Side-chain replacements in a minibinder against CutA

The binder covers a surface of Thermosporothrix divalent-cation tolerance protein CutA formed mainly by two helices and their adjoining loops, where a small nonpolar patch lies among charged, mostly acidic, side chains.

Target sequence: MSEYIVVVTTVDSEDVAKAIARKLVEQHLAACVHLFPIQSVYRWEGKQEEDNEWRLEAKTRRELYPRVEKAIVESHPYSCAQVTVLPIVAGKKEYLDWIEAETR

Starting binder, 91 residues: GFTIEDAVEYVARNGGPRHYRGLSDAENRRIRRQLAREIREGRRYLRRLKAIIARNPHKSERARRARAAARAMIRLIVSLESAYYQLLPRQ

Predicted starting complex, target first:
């Protein structure tokens, strides 16, 4: 897996999304967190559901994933929270260097 | 003196740790210990809210109220964590 990753999670409101994003950046667990509204369709308890949610995409180093996951889960509104990883397979050197410099 | 509420409010307003420089090491440790306790209590309460959400129908009024309370509690927890983080010894 790539040295750099995007950690993905979803939450139920903008305010919570901002709170988690600020925590991750402040604690140097992510260099940047993109957040944006999404519409979700999913099955839950035998029923098909539709909700408006907020997606977070945290850019960080692969080695920090366990700490990032813990930080997200500790402040997550869902009992079964999505926390998944997408690899950054390639990137501009200066950008990847920036991720390295801003995380620890 | 300088309280937990002062630390949380200050971080919310000013976004930086530079104004904490007047705290003694002992005061800093005392406030960090209290913040850690409040964070643990907040997380315990959040778990209770999640349990309420899980026990009730997704669209029920009880689940809706618990989700709203959970959102407010998360904002509080993260504010307390920010204050705690900013009081940690400098690099």
């Amino acid at each position: 897996m790539s040295e750099y990753i995007v950690v993905v999670t979803t939450v139920d409101s903008e305010d919570v999304a901002k709170a988690i994003a600020r925590k991750l950046v402040e604690q140097h667990l992510a260099a940047c967190v993109h957040l944006f509204p999404i519409q979700s369709v999913y099955r839950w308890e035998g029923k098909q559901e539709e909700d408006n949610e907020w997606r977070l995409e945290a850019k960080t180093r692969r080695e920090l994933y366990p700490r990032v996951e813990k930080a997200i889960v500790e402040s997550h509104p869902y009992s079964c929270a999505q926390v998944t990883v997408l690899p950054i397979v390639a990137g501009k050197k200066e950008y990847l260097d920036w991720i390295e410099a801003e995380t620890r | 003196g300088f309280t937990i509420e002062d630390a949380v409010e200050y971080v919310a307003r000013n976004g930086g740790p530079r104004h904490y420089r007047g705290l003694s090491d002992a005061e800093n440790r005392r406030i960090r210990r209290q913040l850690a306790r409040e964070i643990r209590e907040g997380r315990r309460y959040l778990r209770r809210l999640k349990a309420i959400i899980a026990r009730n129908p997704h669209k029920s009024e009880r689940a809706r109220r618990a989700r709203a309370a959970a959102r407010a509690m998360i904002r509080l927890i993260v504010s307390l964590e920010s204050a705690y983080y900013q009081l940690l010894p400098r690099q």

All structures and binding outcomes described here are predictions, with no affinity measurement behind them.

In the starting model, binder helix 3 runs along the target from Asp12 to Gln27, while helix 2 meets the stretch from Glu74 to Tyr78. Each variant carries one replacement and is compared with the current lead, the best design up to that point.

1. The first change to the binder is p.Lys50Arg, and the predicted outcome is a decline in binding. Lys50, in helix 2, hydrogen-bonds to the backbone of target His76 and rests against Pro77 and Tyr78. Arginine keeps these contacts and adds Ser79 and the Val73 backbone, while binder Leu46 gains contact with target Ser75. The added contacts do not explain the decline.

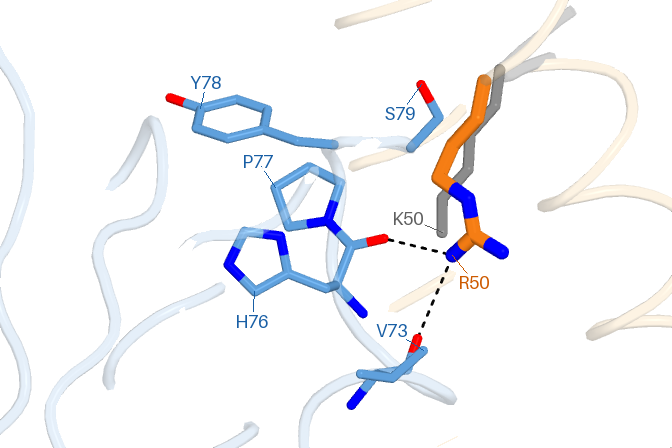
Replacement p.Lys50Arg, with the old side chain gray, the new one orange, and target Val73, His76, Pro77, Tyr78 and Ser79 blue. Throughout, dashed lines are the polar contacts of just the one model drawn; a bond that most other predictions lack is treated as absent in the text.

2. The p.Val78Ala variant is predicted to bind far less strongly. Val78, in helix 3, sits against target Ala19 and Lys23; with alanine, the complex cannot be modelled reliably. The two methyl groups removed may be needed to fill the space between the helices.

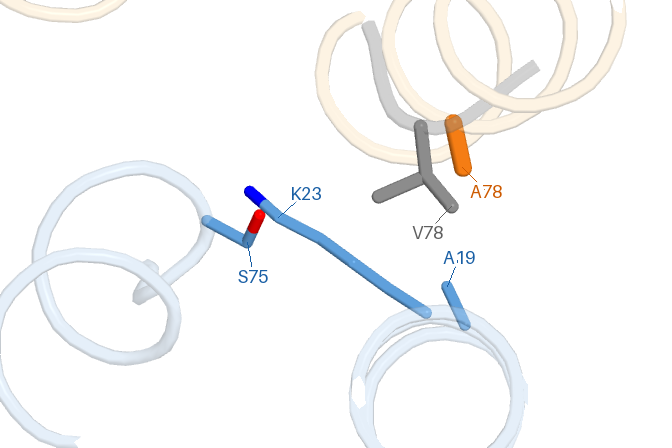
Replacement p.Val78Ala beside target Ala19, Lys23 and Ser75.

3. Introduced into the current lead, p.Ser82Arg greatly loosens predicted binding. Ser82, in helix 3, donates a hydrogen bond to target Glu26. Arginine could in principle pair with that acid, but no dependable binding arrangement emerges, suggesting that a long side chain fits poorly here.

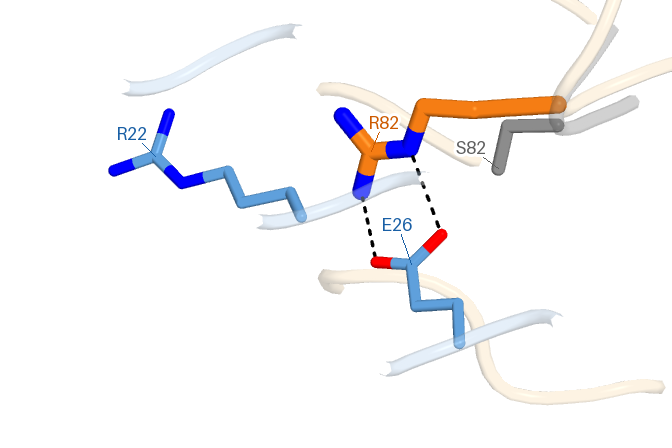
Replacement p.Ser82Arg with target Arg22 and Glu26.

4. The binder receives p.Tyr45Ile, and the computed outcome is an improvement. Neither residue at this helix 2 position makes lasting contact with the target, so the interface offers no explanation; an effect on the binder's own packing is possible. This variant becomes the current lead, and Ile45 is carried forward.

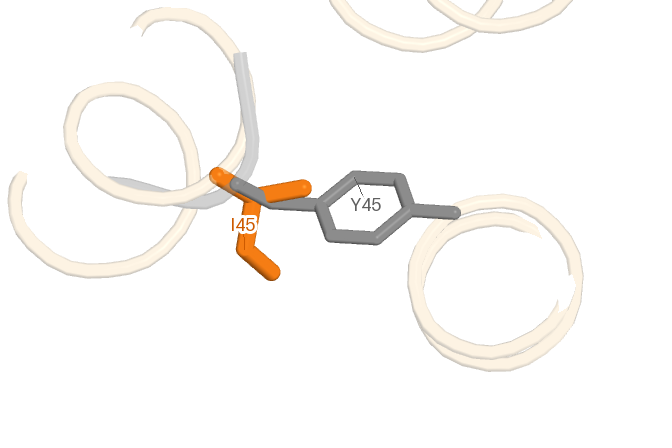
Replacement p.Tyr45Ile, with no target residue near enough to be drawn.

5. The p.Val78Gly variant is expected to bind much more weakly. Glycine gives up valine's packing against target Ala19 and Lys23 and makes no stable contact of its own. As with alanine, lost nonpolar bulk is the likely cause, perhaps compounded by glycine's tendency to destabilize helices.

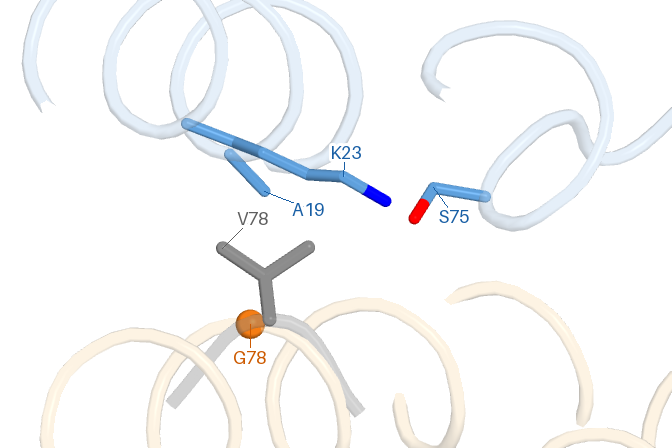
Replacement p.Val78Gly beside target Ala19, Lys23 and Ser75.

6. Built into the current lead, p.Leu46Glu sharply weakens modelled binding. Leu46, in helix 2, only grazes target Glu74 and His76. Glutamate lies just as lightly against these and Ser75, while binder Ile74 loses its packing on target Val16. A carboxylate here may be repelled by target Glu74 or be costly to shield from water.

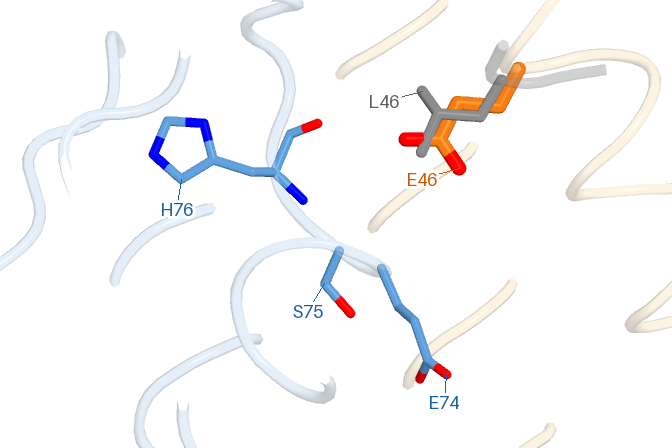
Replacement p.Leu46Glu near target Glu74, Ser75 and His76.

7. With p.Lys59Arg, the predicted outcome is essentially no change. The lysine, in a binder loop, brushes target Glu49, whereas arginine forms salt bridges with Glu49 and Asp51 and a hydrogen bond to the Glu50 backbone. Such pairings on a loop may only just repay the cost of ordering it and displacing water. The current lead keeps Lys59.

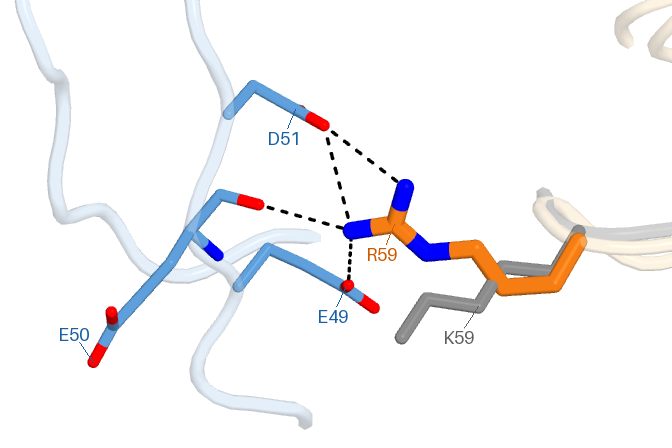
Replacement p.Lys59Arg with target Glu49, Glu50 and Asp51.

8. The p.Arg71Gly variant is predicted to bind about as strongly as the current lead. Arg71, in helix 3, lies against target Asp12 and Val16 and forms a salt bridge with the former; glycine retains only a glancing contact with Val16. The bridge apparently contributes little net benefit, but the replacement is not adopted.

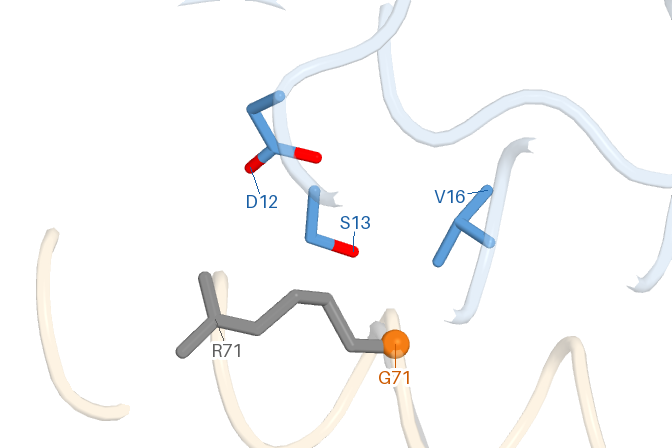
Replacement p.Arg71Gly beside target Asp12, Ser13 and Val16.

9. Placed in the current lead, p.Arg43Phe loosens computed binding. Arg43, in helix 2, packs against target Glu74 and pairs with its charge, despite the nearby positive charge of target Lys23. Phenylalanine keeps only the packing. Binder Lys50 and His58 gain hydrogen bonds to target Val73 and Glu45, respectively, which seem not to offset the missing salt bridge.

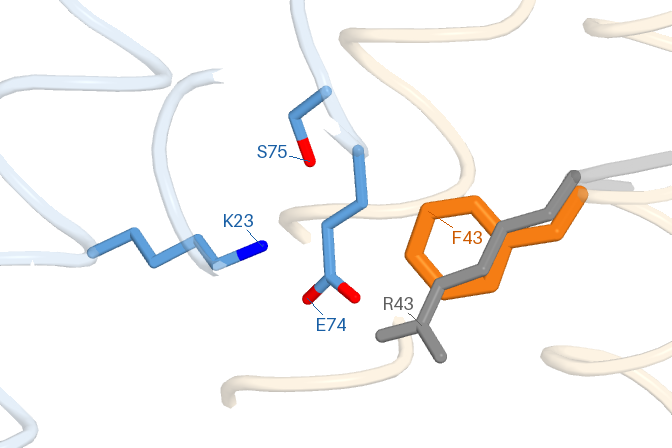
Replacement p.Arg43Phe with target Lys23, Glu74 and Ser75.

10. The change p.Arg43Tyr brings a predicted decline in binding. Tyrosine hydrogen-bonds to target Lys23 and Glu74 and lies against Glu74 and Ser75, and binder Lys50 again reaches the target Val73 backbone. Both aromatic replacements forfeit the salt bridge, which suggests that a positive charge facing Glu74 is worth more than these neutral contacts.

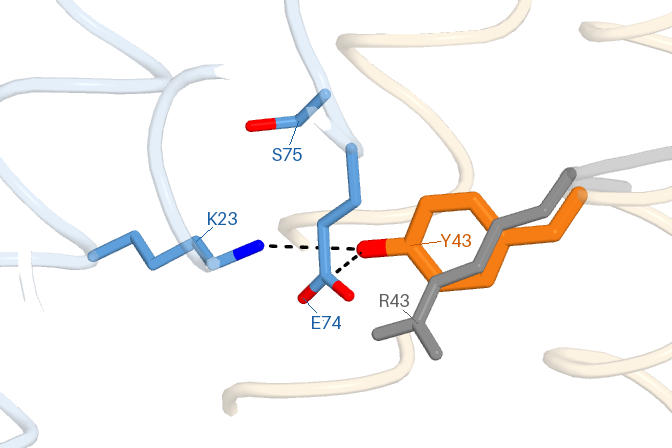
Replacement p.Arg43Tyr with target Lys23, Glu74 and Ser75.

11. The p.Lys50Ile variant is expected to bind less strongly. Isoleucine touches target Pro77 and Ser79 but loses Tyr78 and the hydrogen bond to the His76 backbone; binder His58 also loses its bond to target Tyr42. The missing donor may matter, although arginine supplies one and also fares worse, so lysine's particular shape probably counts too.

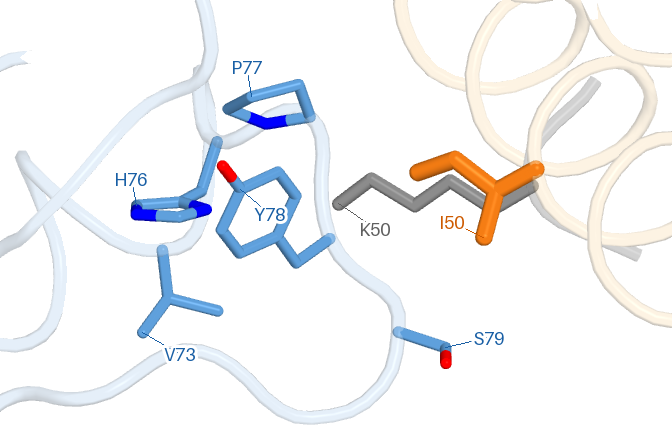
Replacement p.Lys50Ile near target His76, Pro77, Tyr78 and Ser79.

12. Engineered into the current lead, p.Tyr85Lys greatly weakens predicted binding. Tyr85, in helix 3, lies across target Glu26 and Gln27 and hydrogen-bonds to the Glu26 backbone. With lysine, the binder has no well-defined placement on the target. A charge complementary to Glu26 appears to be a poor substitute for the broad ring and its hydroxyl.

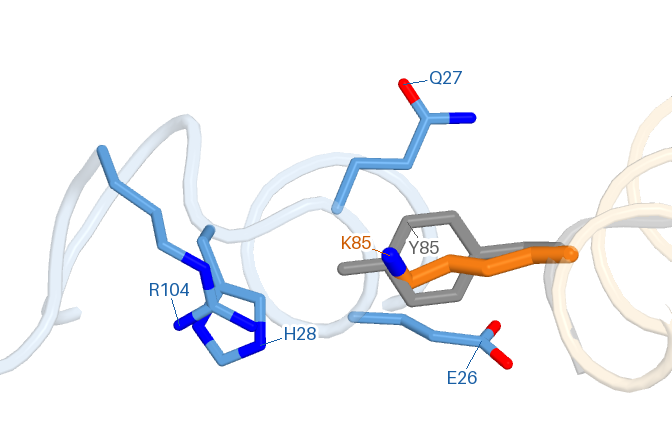
Replacement p.Tyr85Lys with target Glu26, Gln27, His28 and Arg104.

13. The binder is altered by p.Glu81Asp, and modelled binding declines. Glu81, in helix 3, both packs along target Lys23 and forms a salt bridge with it. Aspartate, one methylene shorter, keeps the bridge and avoids the like charge of target Glu74, but loses the packing; binder Arg75 also stops packing against target Asp15. Reach thus seems to matter as well as charge.

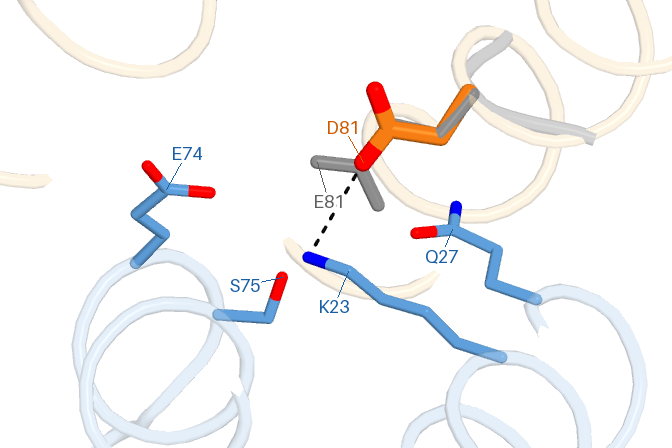
Replacement p.Glu81Asp beside target Lys23, Gln27, Glu74 and Ser75.

14. The p.Glu81Tyr variant is predicted to bind far less strongly. No trustworthy model of the complex results, so tyrosine's contacts are unknown. It removes the charge that pairs with target Lys23 and adds a bulky ring, either of which could explain a larger penalty than that of aspartate.

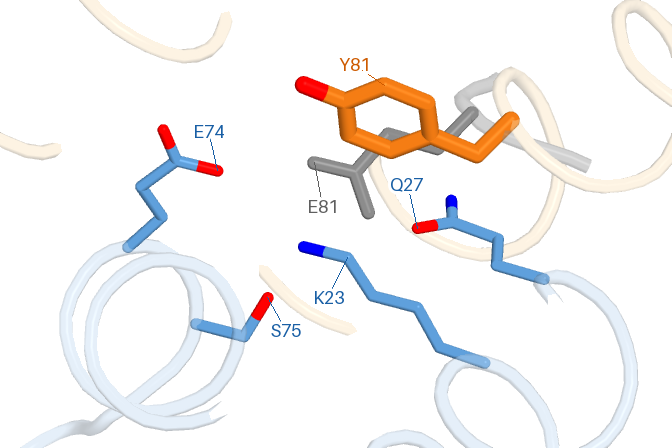
Replacement p.Glu81Tyr beside target Lys23, Gln27, Glu74 and Ser75.

15. Introduced again, now alongside Ile45, p.Val78Ala greatly loosens computed binding. This time the alanine can be placed, and it touches target Ala19 but lacks valine's contact with Lys23. Together with the earlier alanine and glycine variants, this suggests that position 78 needs enough bulk to span both residues.

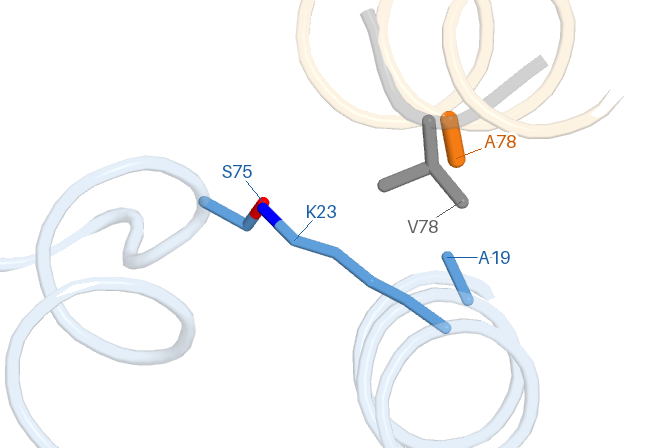
Replacement p.Val78Ala with target Ala19, Lys23 and Ser75.

16. For p.Tyr85Gln, the predicted outcome is a decline. Glutamine still rests on target Glu26 and Gln27 but lacks tyrosine's hydrogen bond to the backbone. Binder Gln86 also loses its bond to Glu26, while binder Lys50 gains one to the target Val73 backbone. As with lysine, a flexible chain seems less able than the ring to hold this end of helix 3.

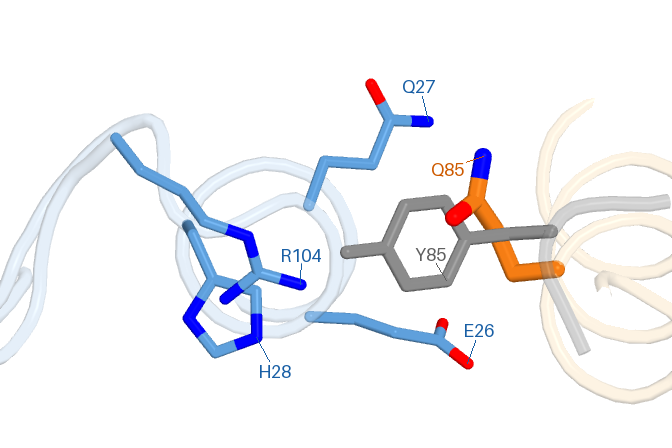
Replacement p.Tyr85Gln with target Glu26, Gln27, His28 and Arg104.

17. The p.Ile53Glu variant is expected to bind more strongly. Ile53, in helix 2, has no persistent target contact, and glutamate only skims target Pro77. Elsewhere, binder Arg67 in helix 3 now packs against target Asp12 and Tyr78 and forms a salt bridge with Asp12, while binder His58 loses its hydrogen bond to target Tyr42. Glutamate may act indirectly by positioning Arg67. This variant, carrying Ile45 and Glu53, becomes the current lead.

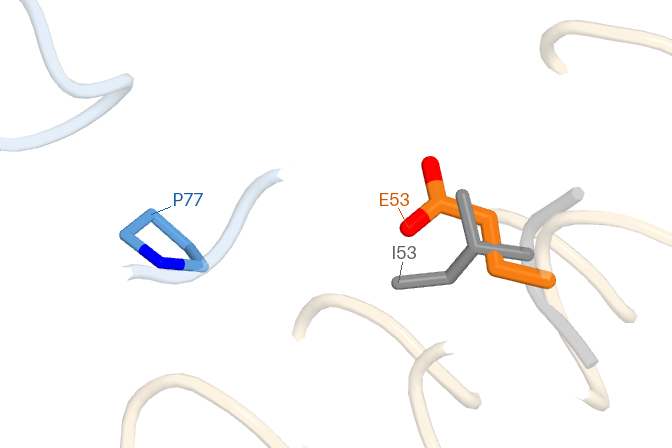
Replacement p.Ile53Glu near target Pro77.

18. Built into the current lead, p.Ser82Gln loosens modelled binding. Glutamine lies against target Glu26 without making serine's hydrogen bond. Binder Tyr85 switches its hydrogen bond from target Arg104 to the Glu26 backbone, and binder Arg71 loses packing on target Asp12. Like arginine at position 82, glutamine is probably too long for this close approach.

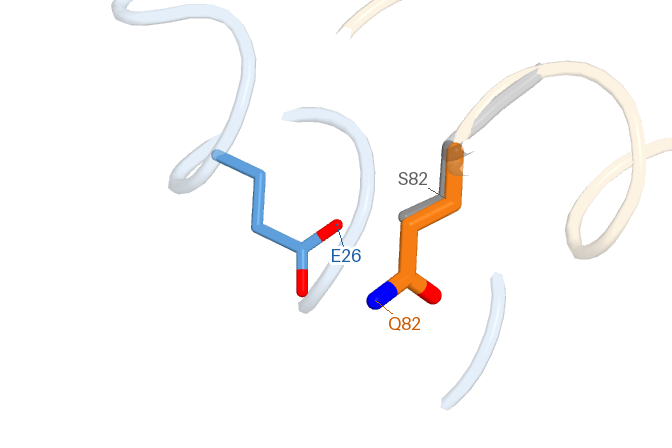
Replacement p.Ser82Gln beside target Glu26.

19. The binder receives p.Glu53Val, and the computed outcome is a decline. Valine loses the light contact with target Pro77, and binder Arg67 gives up its interactions with target Asp12 and Tyr78. These accompany glutamate at position 53 but neither isoleucine nor valine, which supports an indirect role for the acid. Glu53 is retained.

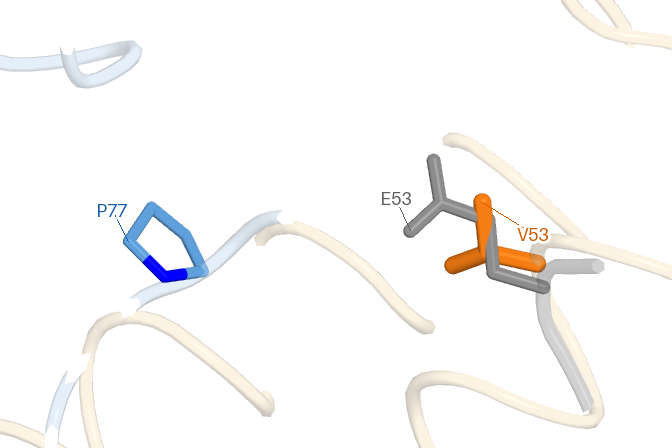
Replacement p.Glu53Val near target Pro77.

The best design overall is variant 17, which combines p.Tyr45Ile and p.Ile53Glu. Its predicted binding is far better than that of the starting binder, and its interface is modelled with confidence.

Final binder sequence: GFTIEDAVEYVARNGGPRHYRGLSDAENRRIRRQLAREIREGRRILRRLKAIEARNPHKSERARRARAAARAMIRLIVSLESAYYQLLPRQ

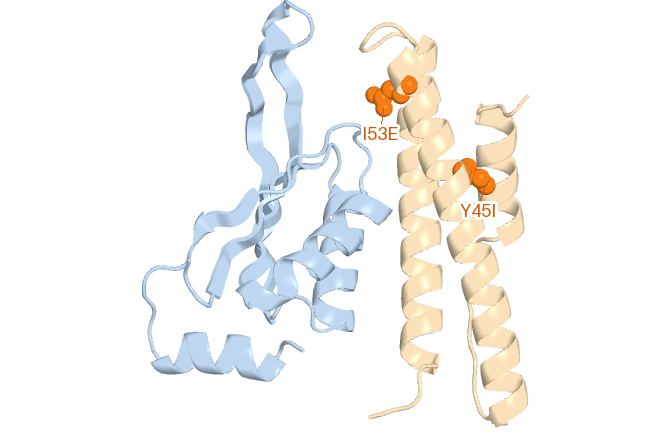
The final complex, with the target pale blue, the binder pale orange, and the side chains introduced by p.Tyr45Ile and p.Ile53Glu as orange spheres.

The predictions favor a binder whose helix 3 fits closely against target Ala19, Lys23, Glu26 and Gln27. This calls for valine's nonpolar bulk at binder position 78, glutamate's charge and length at 81, a small hydrogen-bonding serine at 82 and a tyrosine ring at 85. On helix 2, they favor Arg43 paired with target Glu74, and Lys50 against the target loop from His76 to Tyr78. The gains come from positions with little or no direct contact: isoleucine at 45, for reasons the contacts leave open, and glutamate at 53, which may bring binder Arg67 onto the target. Binder positions 59 and 71 each tolerate the one replacement tried.

The changes to avoid, by the same predictions, are shrinking binder residue 78, lengthening 82, shortening 81 or making it aromatic, exchanging the ring at 85 for a flexible polar chain, and placing an acid at 46, an aromatic at 43, or arginine or isoleucine at 50. Additional hydrogen bonds or salt bridges are not in themselves a sign of stronger predicted binding to this surface.